# Designing a nanobody against bacterial TsaE, one mutation at a time

The target is TsaE, a tRNA threonylcarbamoyladenosine biosynthesis protein from a Thiotrichales bacterium; the chain used here may be only one domain of it.

Target sequence: MQQLGATLALAIPKDKVTVIFLHGDLGAGKTTLVQGFIKALGYTGNVTSPTYNLVTEYPSLTPAVYHFDLYRLNSPEELEFMGIRDYFVSSSISLLEWPENGRGCLPVADIEITIAIQDISRVVNIKQL

The starting binder is a nanobody, a single antibody domain that usually meets its target through three loops, CDR1, CDR2 and CDR3.

Starting nanobody sequence: QVQLVESGGGLVQAGDSLRLACAASGITISTYFMGWFRQAPGKEREYIARIAKKTGSTYYADSVKGRYTISRDNAKNTAYLQMNSLKPEDTANYYCAAQRTLGLYKDLEYIDYWGQGTQVTVSS

This is the structural model for those sequences.
């Protein structure tokens, strides 16, 4: 899963706003994919889920990377009040776990990734929009 | 060391205007969501205004919408709250706040830095 994240990171344009939705159940490998993605762009620190702040920023990367985890979001309207749109206005890559919890208040994804557990393996569907 | 220092509070009459300032040191405010809270005697702290770090988009609580304006001057590293048409119910301690990342709207635990507060008193 980390290697898939790394491969994806090298394929993403660096001069655009790219929004990536990560679908899958708890333990499917969404955060592990994000770890591989962020490390492949040169980040050397710890990569953990932004459980309580909803977002972790990686502004030292070029372009900046934003990792969202919307698992604990109570309603989509909270995103508007917190000013989430600020993250989508300049060259950046956003990776959103649990994007269904933000329905109606998120931008249209450029890439949707669905990770399903099938016995001892993962099935990954990647849809470029 | 990070400090947020509010100023511009005072005693005014209903209908008056005031401008609060929040001078920051130890951080660069252009990398933070800057906000204002207020706390009236015996009440909980209320989130009243916020300005986004990149777009400058703003949020206002319904209680102040249309009367208050948040702004900032990145060169002076200072956030402002313009308060117009003040009412006695606007009497409170006003606190500047800085938040690096998004958190839950009403959860004060996600605020990274607080000012000491400035008192605004509006008499009838």
């Amino acid at each position: 899963m980390q290697q898939l994240g790394a491969t994806l990171a090298l394929a993403i344009p660096k001069d655009k706003v790219t929004v990536i939705f990560l679908h899958g159940d708890l333990g499917a490998g969404k955060t592990t994919l994000v770890q591989g993605f962020i490390k492949a762009l040169g980040y050397t620190g710890n990569v953990t889920s932004p459980t309580y702040n909803l977002v972790t920023e990686y502004p030292s990367l070029t372009p900046a990377v934003y990792h969202f985890d919307l698992y604990r979001l109570n309603s989509p309207e909270e995103l508007e009040f917190m000013g989430i749109r600020d993250y989508f206005v300049s060259s950046s890559i956003s990776l959103l776990e649990w994007p269904e919890n933000g329905r109606g208040c998120l931008p249209v994804a450029d890439i949707e990734i669905t990770i399903a557990i099938q016995d001892i393996s993962r099935v990954v569907n990647i849809k470029q929009l | 060391q990070v400090q947020l220092v509010e100023s511009g509070g005072g005693l005014v009459q209903a209908g008056d205007s005031l401008r609060l300032a929040c001078a920051a040191s130890g951080i660069t405010i252009s990398t933070y969501f800057m906000g204002w809270f207020r706390q009236a005697p015996g009440k909980e702290r209320e989130y009243i205004a916020r300005i986004a770090k990149k777009t400058g988009s703003t949020y206002y609580a319904d209680s102040v919408k249309g009367r208050y304006t948040i702004s900032r001057d990145n060169a002076k590293n200072t956030a402002y709250l313009q308060m117009n048409s003040l009412k006695p119910e606007d009497t409170a301690n006003y606190y500047c706040a800085a938040q690096r990342t998004l958190g839950l709207y009403k959860d004060l635990e996600y605020i990274d830095y607080w000012g000491q507060g400035t008192q605004v008193t509006v008499s009838s």

Residues in both chains are counted straight along the sequence, not by an antibody numbering scheme.

The target surface discussed here mixes greasy and charged residues. Helical residues supply Phe81, Met82, Ile84 and Tyr87, along with the acids Glu78, Glu80 and Asp86. Strands add Val55, Glu57, Tyr66 and Phe68, and nearby loops contribute Tyr52, Asn53, Leu54, Arg72 and Val89, among others. A binder therefore has to satisfy hydrophobic patches and negative charges side by side.

The structures were computed, and the verdicts on binding were derived from those predicted interfaces; nothing was measured. Each mutation was made in the best design so far, called the reference. The starting design had no reliably placed interface, so its contacts cannot be described.

## Step 1: L102F

This mutation replaced Leu102, in the binder's CDR3, with phenylalanine. It seems that the L102F variant would bind the target less strongly than the reference, by prediction. Neither leucine nor phenylalanine could be placed reliably against the target. The ring is bulkier than leucine's side chain, but there are no dependable contacts to show whether that mattered. The starting design stayed the reference.

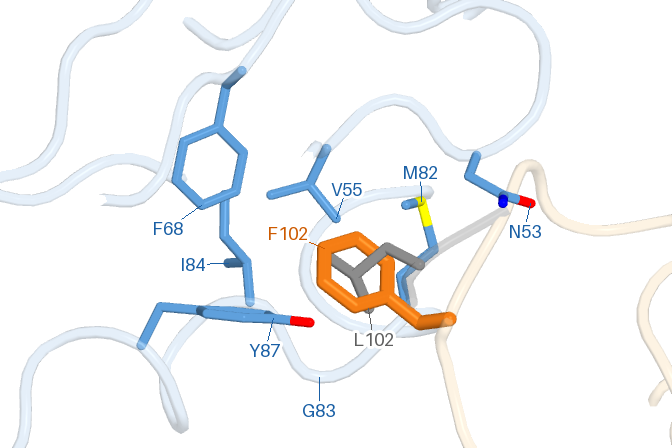
L102F in the binder, with the old side chain in gray, the new one in orange and the target's Val55, Met82, Ile84 and Tyr87 among the residues in blue. Each close-up shows one of several predicted models, with close polar atoms joined by dashes; only those that persist from model to model count as bonds in the text.

## Step 2: Y105R

Here Tyr105, also in the binder's CDR3, became arginine. Seemingly, the Y105R variant's predicted affinity for the target, compared with that of the reference, was higher. Tyr105 had no trustworthy contacts beforehand. Arg105 was placed against the target's Phe81, with its backbone hydrogen-bonded to Glu78. A positive side chain close to an acid is a sensible match, so charge attraction may have helped. Y105R was carried forward, and the design containing it became the reference.

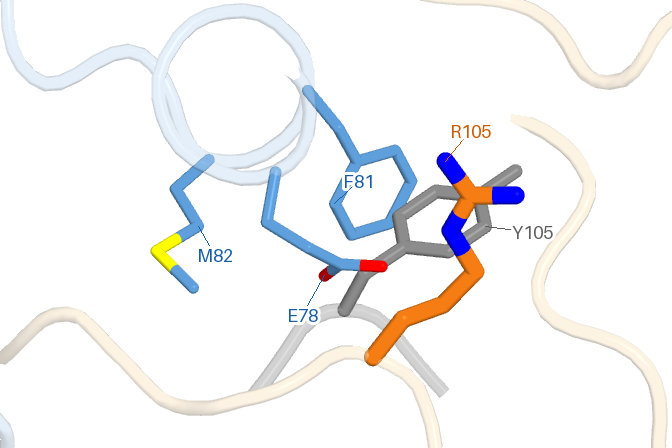
Y105R in the binder, shown with the target's Glu78, Phe81 and Met82.

## Step 3: K53Y

This mutation exchanged Lys53, in the binder's CDR2, for tyrosine. It seems that K53Y, when placed in the reference, was strongly unfavorable to predicted binding. In the reference, Lys53 formed a salt bridge with the target's Glu57. The tyrosine variant had no reliable interface at all. Tyrosine carries no positive charge to pair with Glu57, which probably contributed to the large drop. The reference kept its lysine.

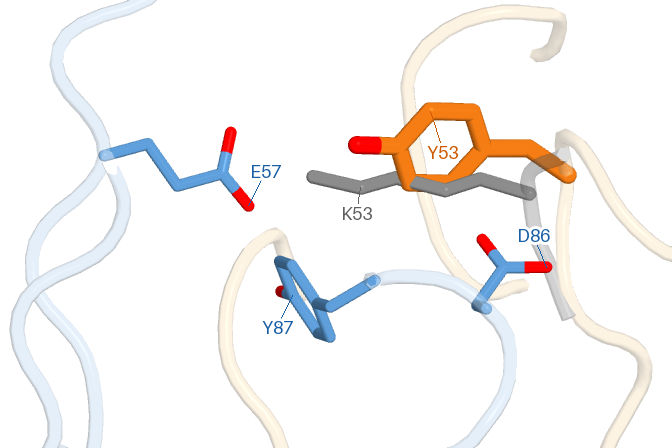
K53Y in the binder, with the variant laid onto the earlier design's pose, near the target's Glu57, Asp86 and Tyr87.

## Step 4: Y110F

Tyr110, near the end of the binder's CDR3, was changed to phenylalanine, which removes only a hydroxyl group. Following Y110F, the target was predicted to be bound worse than by the reference. Yet the contacts pointed the other way: Tyr110 had made only a slight approach to the target's Asn53, while Phe110 lay firmly against both Tyr52 and Asn53. The contacts do not explain the result. The reference was unchanged.

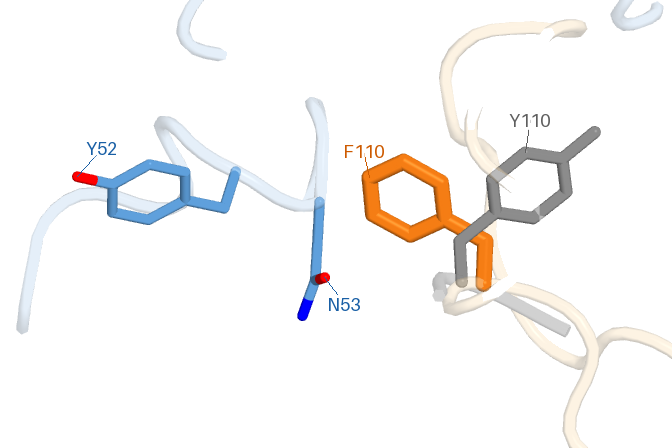
Y110F in the binder, beside the target's Tyr52 and Asn53.

## Step 5: F33N

In this step, Phe33 in the binder's CDR1 gave way to asparagine. F33N in the binder: likely a far poorer binder than the reference, according to the prediction. Phe33 had nestled against the target's Gly83, Asp86 and Tyr87, and with asparagine no dependable interface remained. The likely problem is polarity, since asparagine puts a polar group where a purely hydrophobic ring had been. Phe33 was retained.

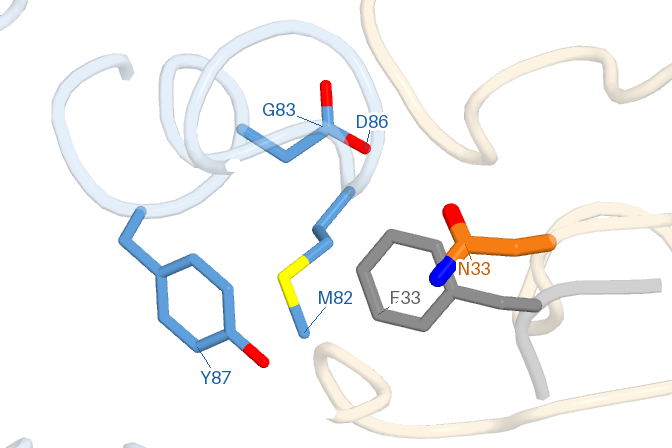
F33N in the binder, facing the target's Met82, Gly83, Asp86 and Tyr87.

## Step 6: L102T

Position 102 of the binder came up again, this time with leucine changed to threonine in the design carrying Y105R. The predicted standing of L102T against the reference: it underperformed by a wide margin. Leu102 now had a clear role, filling a hydrophobic area formed by the target's Val55, Met82, Ile84 and Tyr87. The threonine variant lost any reliable placement. Threonine is smaller and more polar, so it probably suits that greasy surface poorly. Leucine stayed.

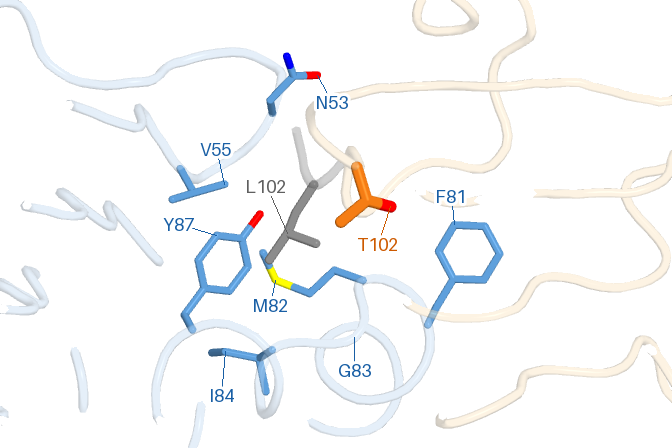
L102T in the binder, with the target's Val55, Phe81, Met82, Ile84 and Tyr87 among the residues drawn.

## Step 7: D107Y

Asp107, in the binder's CDR3, was replaced by tyrosine. It seems that the D107Y variant would bind the target less strongly than the reference, on the computed evidence. Asp107 had formed a salt bridge with the target's Arg72; Tyr107 instead lay against Tyr52. Elsewhere, the binder's Leu102 gained a backbone-to-backbone hydrogen bond with Leu54. These gains evidently did not compensate, and the lost charge pairing is the likeliest reason. The aspartate was kept.

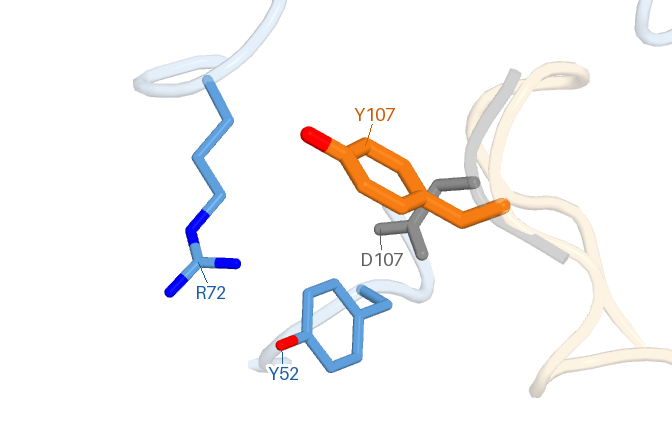
D107Y in the binder, close to the target's Tyr52 and Arg72.

## Step 8: L104P

Leu104, in the middle of the binder's CDR3, became proline. Seemingly, the L104P variant's predicted affinity for the target, compared with that of the reference, was lower. Leu104 had rested against the target's Arg72 and Met82, whereas Pro104 touched Leu54 instead. Proline's ring restricts the backbone, which may have kept the loop from settling as well. The reference held.

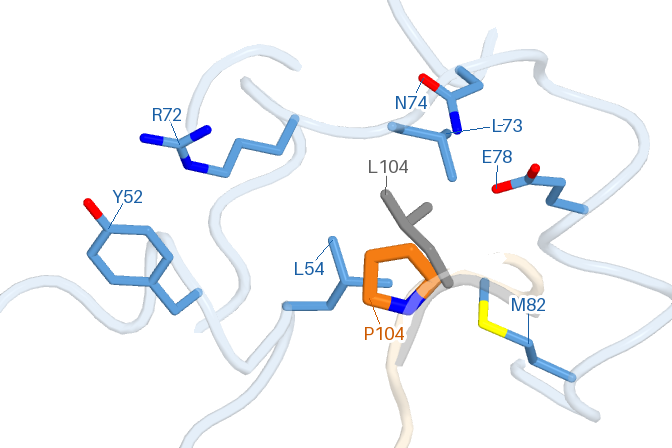
L104P in the binder, with the target's Leu54, Arg72, Leu73 and Met82 among the residues drawn.

## Step 9: F33Y

Phe33 in CDR1 was tested once more, now as tyrosine, which keeps the ring and adds a hydroxyl. It seems that F33Y, when placed in the reference, was highly unfavorable to predicted binding. The phenylalanine's contacts with the target's Gly83, Asp86 and Tyr87 could no longer be reliably placed. As with asparagine, the change introduced a polar group, which this spot may not tolerate. Phe33 remained.

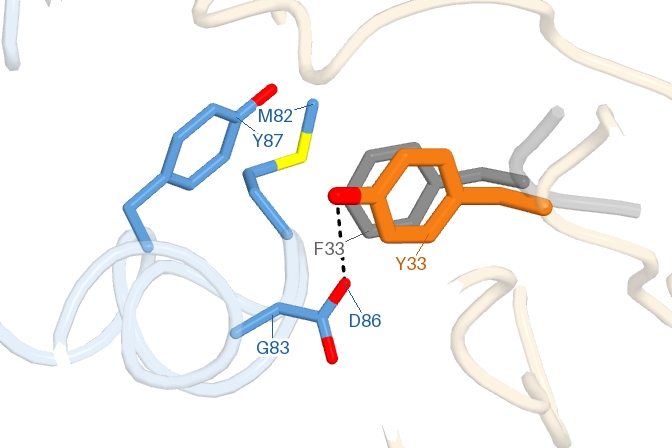
F33Y in the binder, against the target's Met82, Gly83, Asp86 and Tyr87.

## Step 10: D107E

This mutation lengthened the acid at position 107 of the binder from aspartate to glutamate. Following D107E, the target was predicted to be bound about as well as by the reference. Glu107 preserved the salt bridge with the target's Arg72, and the binder's Thr101 additionally settled against Asn53. The shared negative charge probably explains the near tie. With no clear advantage, D107E was not carried forward.

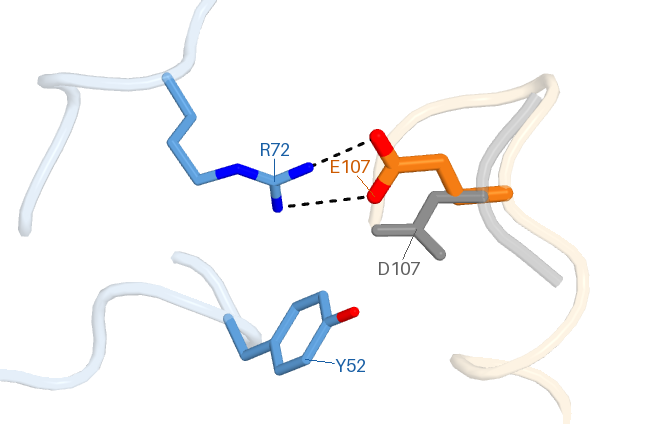
D107E in the binder, next to the target's Tyr52 and Arg72.

## Step 11: L102I

At position 102 of the binder, leucine was now changed to isoleucine, a hydrophobic residue of the same size but different branching. L102I in the binder: likely a better binder than the reference, by prediction. Ile102 kept the contacts with the target's Met82, Ile84 and Tyr87, lost the one with Val55, and gained a backbone-to-backbone hydrogen bond with Leu54. Nearby, the binder's Lys54 reached Val89, Thr101 met Glu57 and Glu109 met Tyr52. The altered branching may have suited this pocket while keeping it greasy. L102I joined Y105R in the new reference.

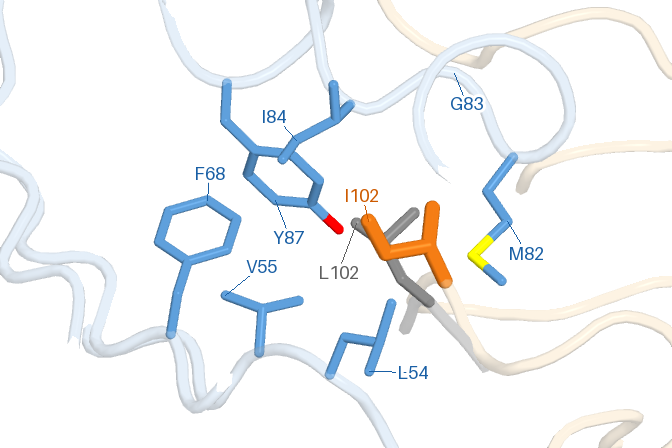
L102I in the binder, surrounded by target residues including Leu54, Val55, Met82, Ile84 and Tyr87.

## Step 12: Y59R

Tyr59, in the binder's CDR2, was replaced by arginine. The predicted standing of Y59R against the reference: it fell far short. Tyr59 had been in contact with the target's Phe81, and the arginine variant had no trustworthy interface. Arginine lacks an aromatic ring to set against Phe81, a plausible cause of the loss. Tyr59 was retained.

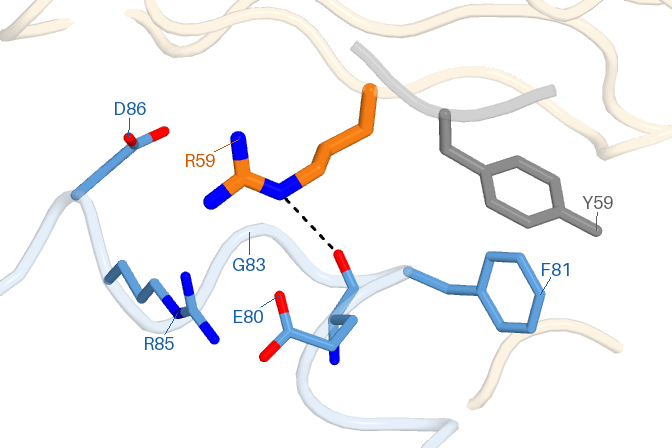
Y59R in the binder, near the target's Glu80, Phe81, Arg85 and Asp86.

## Step 13: T55E

Thr55, also in the binder's CDR2, became glutamate. It seems that the T55E variant would bind the target less strongly than the reference, as computed. Thr55 had hydrogen-bonded to the target's Asp86 through both its backbone and its side chain, while touching Asp86 and Val89. Glu55 kept only the touching. The binder's Ser57 took over hydrogen bonds to Asp86 and Ile102 reached Phe81, but Phe33 lost Gly83 and Asp86, and Arg50 lost Met82. Placing a negative side chain beside the negative Asp86 probably caused repulsion. Threonine stayed.

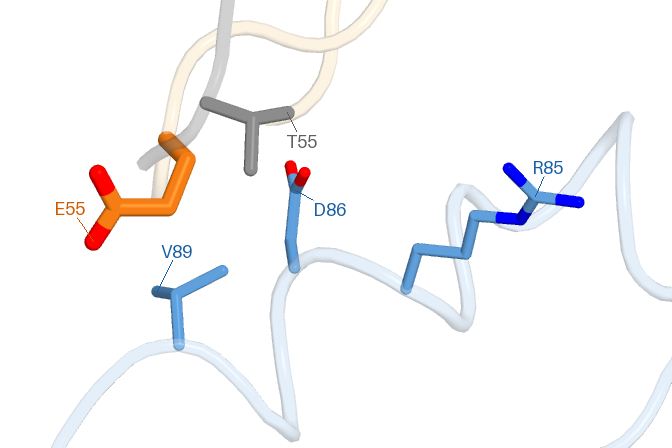
T55E in the binder, alongside the target's Arg85, Asp86 and Val89.

## Step 14: Y110F

The phenylalanine swap at position 110 of the binder was repeated, now with L102I in place. Seemingly, the Y110F variant's predicted affinity for the target, compared with that of the reference, was about the same. Tyr110's side chain had hydrogen-bonded to the backbone of the target's Tyr52 and Asn53. Phe110 gave that up and moved onto Met82, where the binder's Tyr47 joined it. Arg105 gained a backbone hydrogen bond to Glu78, while Glu109 lost Tyr52. The new hydrophobic contacts may have offset the lost hydrogen bonds. The reference kept Tyr110.

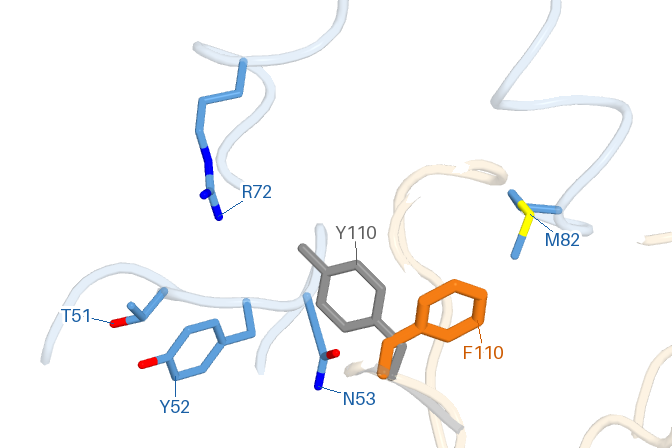
Y110F in the binder, with the target's Tyr52, Asn53, Arg72 and Met82 among the residues drawn.

## Step 15: L104V

Leu104 in the binder's CDR3 was shortened to valine. It seems that L104V, when placed in the reference, was favorable to predicted binding. Leu104 had pressed against the target's Arg72, Leu73 and Met82; Val104 made only light contact with the loops around Leu54 and Arg72. Meanwhile, the binder's Tyr47 and Tyr110 both moved onto Met82. Perhaps the smaller side chain left room for them. L104V was carried forward.

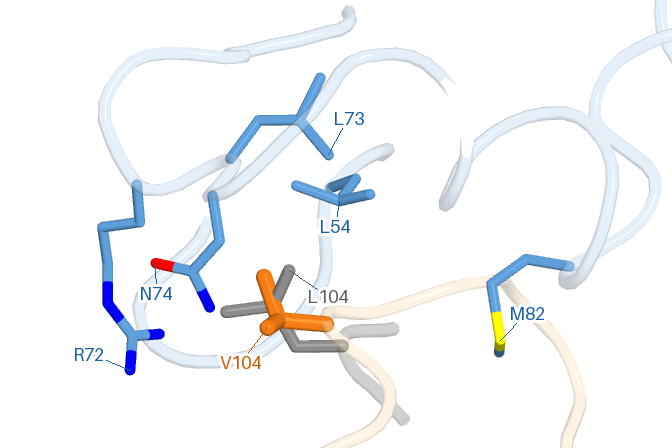
L104V in the binder, facing the target's Leu54, Arg72, Leu73, Asn74 and Met82.

## The finished design

The best design overall was the one from this last step, combining Y105R, L102I and L104V. It was predicted to bind far better than the starting nanobody, though its modelled interface deserves only moderate confidence.

Final nanobody sequence: QVQLVESGGGLVQAGDSLRLACAASGITISTYFMGWFRQAPGKEREYIARIAKKTGSTYYADSVKGRYTISRDNAKNTAYLQMNSLKPEDTANYYCAAQRTIGVRKDLEYIDYWGQGTQVTVSS

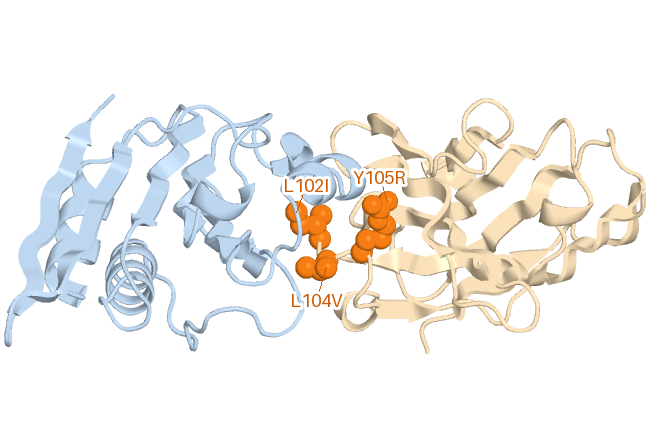
The whole final complex, with the target in pale blue, the binder in pale orange and the side chains that differ from the start as orange spheres.

## What this target wants from a binder

The predictions favor a greasy center with matched charges around it. At position 102, a branched hydrophobic side chain facing Met82, Ile84 and Tyr87 looks best: isoleucine over leucine, with threonine much worse. Phenylalanine also fared worse there, but only in the poorly placed starting design. Position 33 calls for phenylalanine itself, as even tyrosine's added hydroxyl was costly. Position 59 appears to need its aromatic ring against Phe81, and arginine was a poor substitute.

Charge should complement the target. Lysine at 53 pairs with Glu57, and arginine at 105 pairs with Glu78 in the final model. An acid at 107, either aspartate or glutamate, answers Arg72. Position 55 favors threonine, which can hydrogen-bond to Asp86; an acid there is best avoided.

Position 104 rewards restraint: valine was favored over leucine, and proline was disfavored. Position 110 is less settled, because losing the tyrosine hydroxyl hurt in one background and hardly mattered in another. Arg50, Lys54 and Thr101 also make contacts in the final model, but they were never varied, so their importance remains open, as does whether any of these designs truly binds.